Engineer: The target is an S24 family peptidase from Snodgrassella, possibly a single domain of it.

Target sequence: MVEISEEWVRKNIGNDYKNTFIITATDDSMYPTFSNGDLLFVNVAIKCHRGDGVYLIATPKSLLVKRIQATICGDLKIISDNKNYAQETISPAKLKSIHIYGKIEAAFAFKTM

Starting minibinder: DESLREIVRKIIRKVIELYKKLKDDDDDDIVIYPFRDGNARVFIDKKNGTATISVWYDGTLYVFLLDLRDLLQ

Backbone model:
Amino acid sequence: MVEISEEWVRKNIGNDYKNTFIITATDDSMYPTFSNGDLLFVNVAIKCHRGDGVYLIATPKSLLVKRIQATICGDLKIISDNKNYAQETISPAKLKSIHIYGKIEAAFAFKTM
Amino acid sequence: DESLREIVRKIIRKVIELYKKLKDDDDDDIVIYPFRDGNARVFIDKKNGTATISVWYDGTLYVFLLDLRDLLQ
């Protein structure tokens, strides 16, 4: 069980947390931004790319947390912050195969060691 | 006046029901479900067999992590 104060939530998420869900990071692909096992606060009202940031993305086979950055040409870079992972650039045509479930607004480090 | 323990037990029971109902369904790998008018929320990861439960109670956000495979023995 993890206890998180209302003050921390207001400071990092804001007063409107109605659309905020919590997920657990399942790999180290976004290290050092967050680590495997960290709690991620997801704004599920954000269903499209609305600026550079970290997003919860569904593909037909998996659910991923990745950084999305727009290029000048209108393509999207899908970035793992961990440099041991490959990054990928997708065209607008391939964007249809990717579904954005929400935007990561905050991470909370959870250590049980 | 419902205690935090009673609230959490009800949510865990519902999570187990949802997981059992959906475990053979290949359409989605996750379930996102709000409870108690949005004061409790659950994220179920079917692929890994885990659930994250968050509950607002008495000005504190309580977060519970469940291994659903262990609970279903």

Analyst: All structures and binding effects here are computed predictions, not measurements.

Engineer: What happens with the binder mutations I30E, I32N and Y62M?

Analyst: Computed binding goes down, so the start remains the baseline. Ile30 lay against target Leu63 and Tyr101, Ile32 against target Phe21, and Tyr62 against target Met1 and Glu3. Polar replacements may suit those hydrophobic neighbors poorly, but the mutant has no reliable pose to show it.

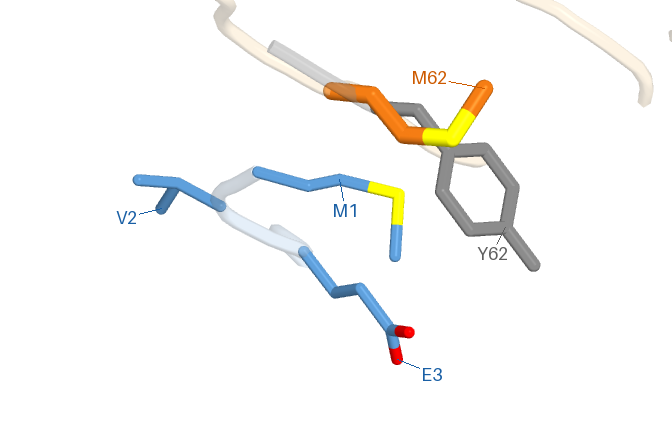
Y62M overlaid on the baseline pose near target Met1, Val2 and Glu3, with the old side chain gray, the new orange and target residues blue. The close-ups each come from a single predicted structure, whose polar contacts are dashed; the text follows the consensus of the predictions, so the two can differ.

Engineer: And Y62E, V63R and L65K, on the binder's fourth strand?

Analyst: Computed binding drops, and the docking is uncertain. Val63 paired its backbone with target Val2 and rested on target Ile22 and Leu39, while Leu65 grazed that leucine. Charges probably fit this greasy surface badly, and Glu62 might repel target Glu3.

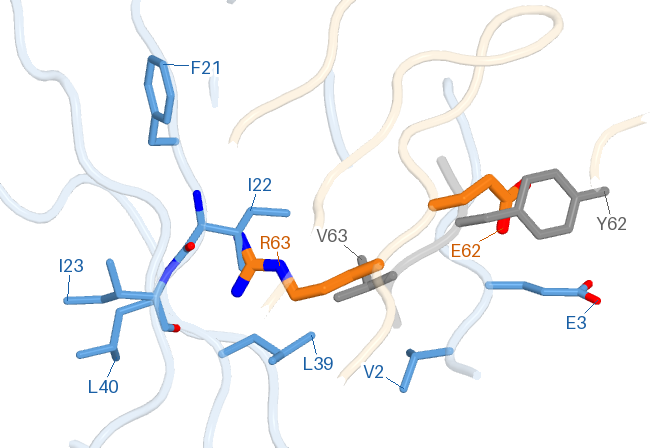
V63R and Y62E overlaid on the baseline pose near target Val2, Glu3, Ile22 and Leu39.

Engineer: What about R41K and T52V, on the second and third strands?

Analyst: Computed binding goes up, making this the baseline. Lys41 keeps arginine's hydrogen bonds to the backbone of target Tyr17, Lys18 and Thr20. Val52 gives up threonine's hydrogen bond to target Thr24 but packs against target Ile23 as well as Ile22. A nonpolar group plausibly suits those isoleucines, though either mutation could be responsible.

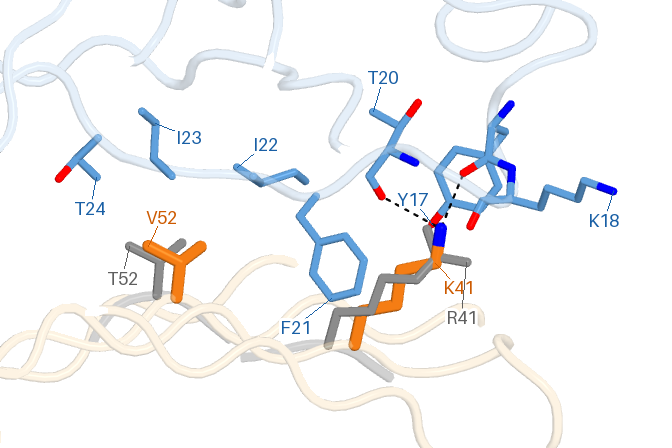
R41K and T52V with target Tyr17, Lys18 and Thr20 through Thr24.

Engineer: How do V52F and L61I fare?

Analyst: They lower computed binding and leave no dependable pose. Phenylalanine may be too bulky for Val52's place. Leu61 both paired backbones with target Ile4 and packed against it, and isoleucine's branch near the backbone could disturb that fit.

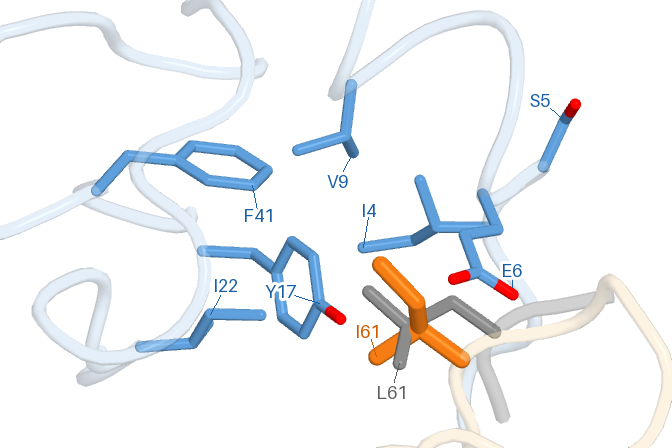
L61I near target Ile4, Val9, Tyr17 and Phe41.

Engineer: Suppose the mutations are L61G and F64L.

Analyst: Computed binding falls sharply, with no trustworthy placement. Glycine removes the side chain that met target Ile4 and probably loosens the strand. Leu64 also replaces the ring that lay on target Met1.

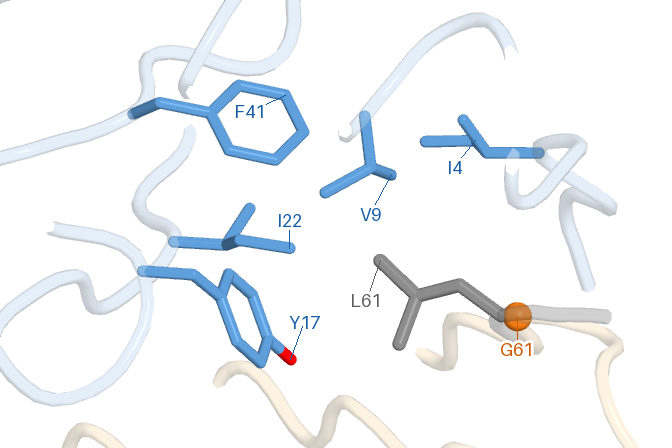
L61G overlaid on the baseline pose near target Ile4, Val9 and Phe41.

Engineer: What do I32K and V42A do, on the first and second strands?

Analyst: They raise computed binding, and both are carried forward. Lys32 retains isoleucine's contacts with target Phe21 and Val44, presumably through its hydrocarbon stem, although its charge sits near target Lys47. Ala42, like valine, only brushes target Phe21. These contacts don't explain the gain.

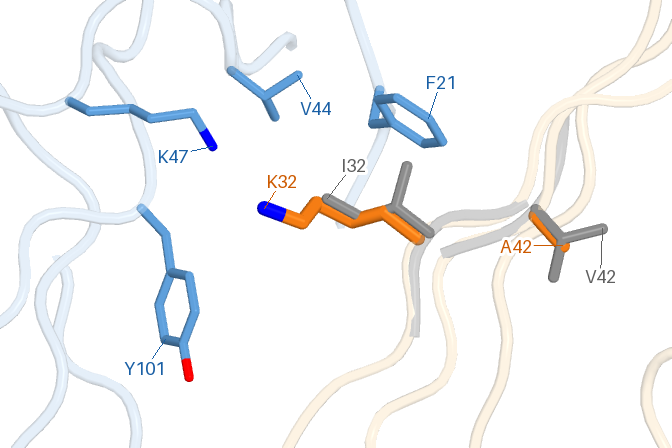
I32K and V42A with target Phe21, Val44 and Lys47.

Engineer: And K32R with P34G?

Analyst: Computed binding holds about level, so the baseline stays. Arg32 leaves target Phe21 and Val44 for target Leu63, which binder Ile30 releases. Gly34 makes only glancing contact where proline had nothing steady. Binder Arg36 gains a hydrogen bond to target Lys18's backbone, and binder Phe43 reaches target Tyr101, so gains and losses may cancel.

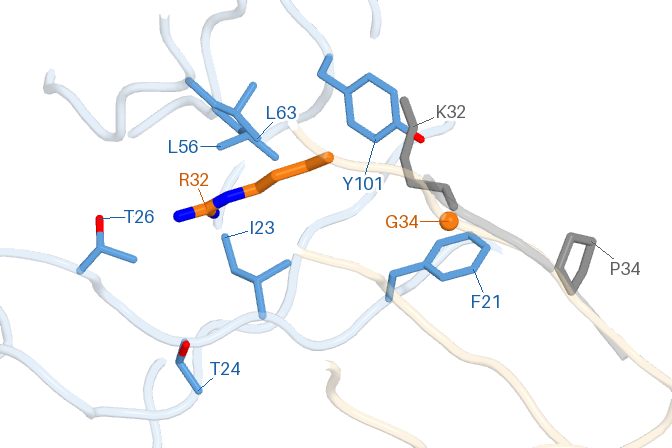
K32R and P34G near target Phe21, Leu63 and Tyr101, with the old binder overlaid on the new pose.

Engineer: What comes of I30V and F43Y?

Analyst: Computed binding goes down. The shorter Val30 loses target Leu63 and only skims target Tyr101. Tyr43 keeps phenylalanine's contacts with target Phe21 and Ile23 but loses Leu56, perhaps because a hydroxyl is unwelcome in that hydrophobic patch. New contacts elsewhere don't compensate.

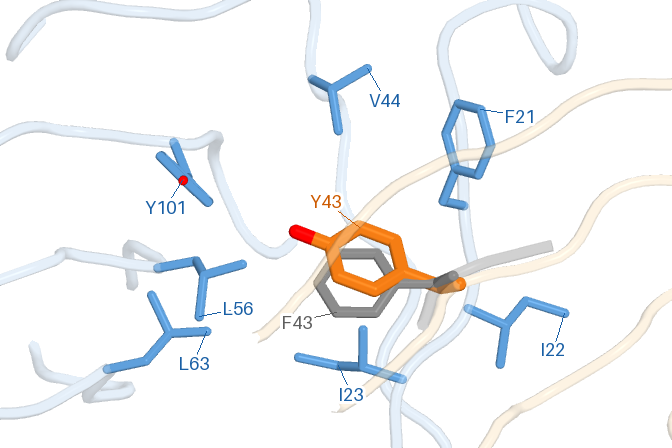
F43Y among target Phe21, Ile23, Leu56 and Leu63.

Engineer: How about D28E, D29E and A42D?

Analyst: There is a large drop in computed binding, and the pose is unresolved. Both aspartates, where a loop enters the first strand, only grazed target Tyr101. Asp42 puts a charge at a formerly nonpolar strand position and may upset the binder's fold, but that is conjecture.

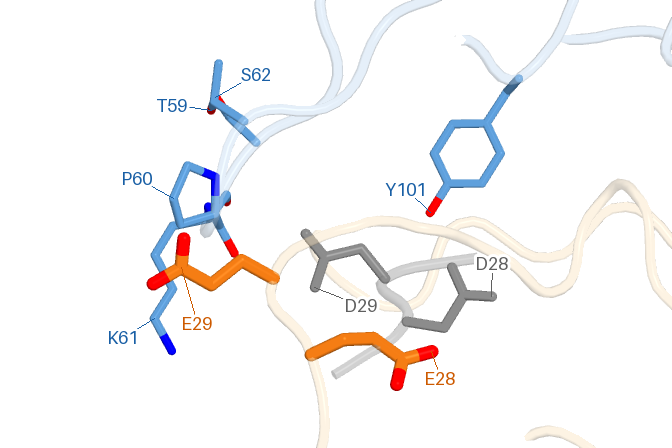
D28E and D29E overlaid on the baseline pose near target Thr59, Lys61 and Tyr101.

Engineer: And A42V with Y62P?

Analyst: Computed binding goes far down, without a credible pose. Earlier baselines carried Val42, so Pro62 is the likelier cause. It removes the ring that met target Met1 and Glu3, and its constrained backbone could distort the pairing made by binder Leu61 and Val63.

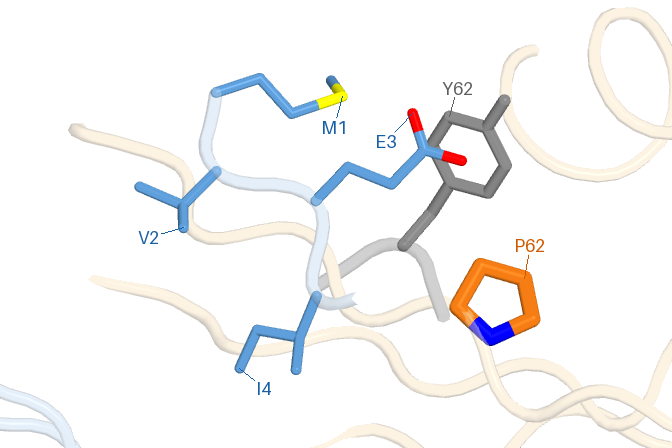
Y62P beside target Met1, Val2, Glu3 and Ile4.

Engineer: What is the effect of Y33I and V52I?

Analyst: A steep fall in computed binding. Ile33 touches target Phe21 as faintly as tyrosine did, and Ile52 adds target Thr24 to valine's contacts. However, binder Lys41 and Leu61 both stop packing on target Tyr17. The larger residue at 52 may shift the sheet, though the contacts hardly explain so big a loss.

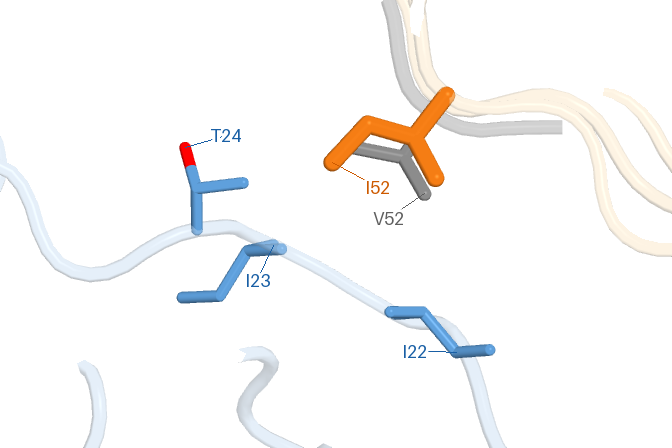
V52I with target Ile22, Ile23 and Thr24.

Engineer: What about the binder's loops, with K47E and G59T?

Analyst: Computed binding is essentially unchanged, and neither is kept. Glu47 loses lysine's hydrogen bond to the backbone of target Lys61 and most of its contact there, despite the opposite charges. Thr59 gains a backbone hydrogen bond with target Glu6, which glycine only brushed, possibly offsetting that loss.

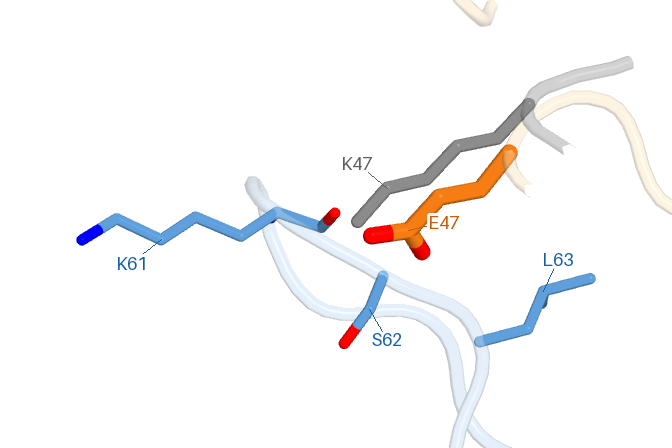
K47E near target Lys61, Ser62 and Leu63.

Engineer: And D28L plus L61Y?

Analyst: Computed binding sinks a long way. Leu28 finds no steady partner, losing aspartate's faint touch on target Tyr101. Tyr61 still pairs with target Ile4 but trades target Tyr17 for Glu6. Nearby, binder Trp56 loses target Val9 and binder Val63 loses target Leu39, suggesting that the ring pushes this region out of place.

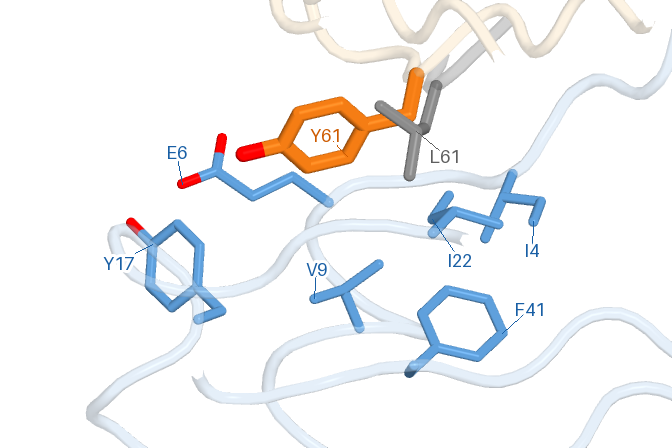
L61Y among target Ile4, Glu6, Val9 and Tyr17.

Engineer: How does the mutant with K32F and S54H do?

Analyst: Its computed binding is much lower, and its placement is unclear. Lys32 lay against target Phe21 and Val44, while the small Ser54, on the third strand, only skimmed target Tyr17 and Ile22. Either new ring might crowd the interface.

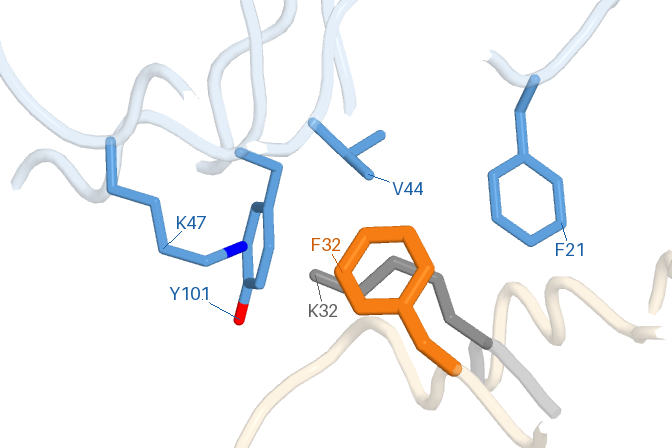
K32F near target Phe21, Val44 and Lys47.

Engineer: What about Y33G and G38L?

Analyst: Computed binding barely moves, so the baseline stands. Position 33 grazes target Phe21 with or without its ring, and loop position 38 has no steady target contact either way. Neither side chain seems to contribute much.

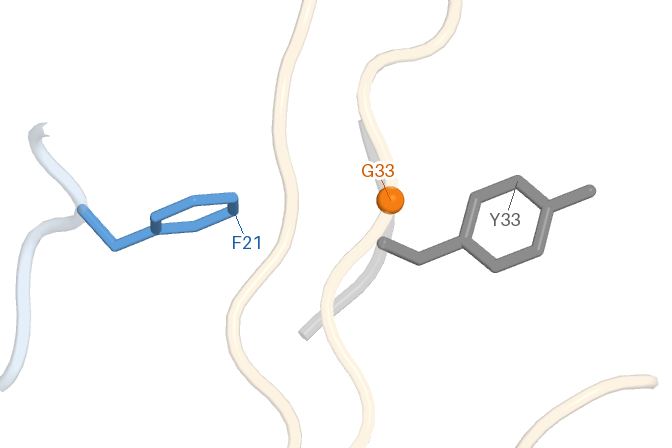
Y33G beside target Phe21.

Engineer: And D28P, W56P and F64Y?

Analyst: Computed binding goes up greatly, and this becomes the baseline. Where aspartate barely reached target Tyr101, Pro28 packs against it and target Leu63, and its backbone hydrogen-bonds to that tyrosine. Binder Asp27 also meets the tyrosine and hydrogen-bonds to target His99. Since Leu28 found no partner, proline's rigid shape may matter more than hydrophobicity.

Tyr64 keeps phenylalanine's contact with target Met1. Pro56, on the third strand, gives up tryptophan's packing on target Glu6, Val9 and Tyr17. Binder Ile30 loses target Leu63 but gains Phe21, and binder Lys41 loses its packing on target Tyr17 and its bond to target Lys18. The loop is an attractive explanation, but no mutant isolates it.

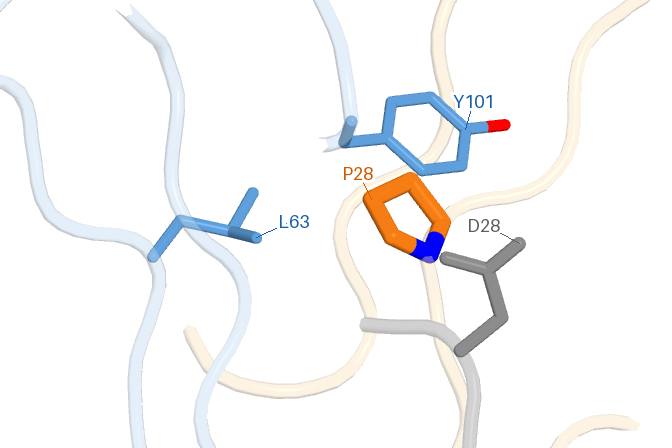
D28P with target Leu63 and Tyr101, with the old binder overlaid on the new pose.

Engineer: Which design is best overall?

Analyst: That one, carrying D28P, I32K, R41K, V42A, T52V, W56P and F64Y. Its computed binding is far above the start's, and its interface is confidently predicted.

Final sequence: DESLREIVRKIIRKVIELYKKLKDDDDPDIVKYPFRDGNAKAFIDKKNGTAVISVPYDGTLYVYLLDLRDLLQ

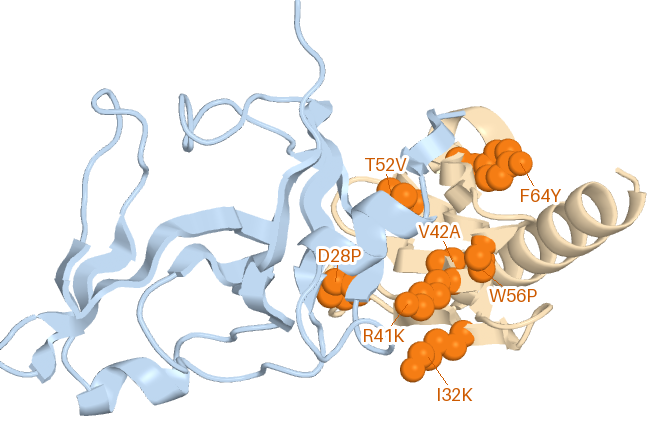
The whole final complex, with the target pale blue, the binder pale orange and side chains that differ from the start as orange spheres.

Engineer: What does this target want from a binder?

Analyst: The predictions favor a strand whose backbone pairs with target Val2 and Ile4, using binder Val63 and Leu61, with aromatic residues at 62 and 64 against target Met1. They favor hydrophobic cover too: binder Phe43 on target Phe21, Ile23, Leu56, Leu63 and Tyr101, binder Ile30 on target Phe21, and a compact binder Val52 on target Ile22 and Ile23.

Around that core, they favor binder lysines at 32, 41 and 47 that hydrogen-bond to the target's backbone, and the binder's Asp27 and Pro28 loop against target His99 and Tyr101.

They disfavor charges or proline in the pairing strand, replacing binder Leu61, and extra bulk at binder positions 52 and 54. Each of these came with other mutations, so the individual preferences remain inferences.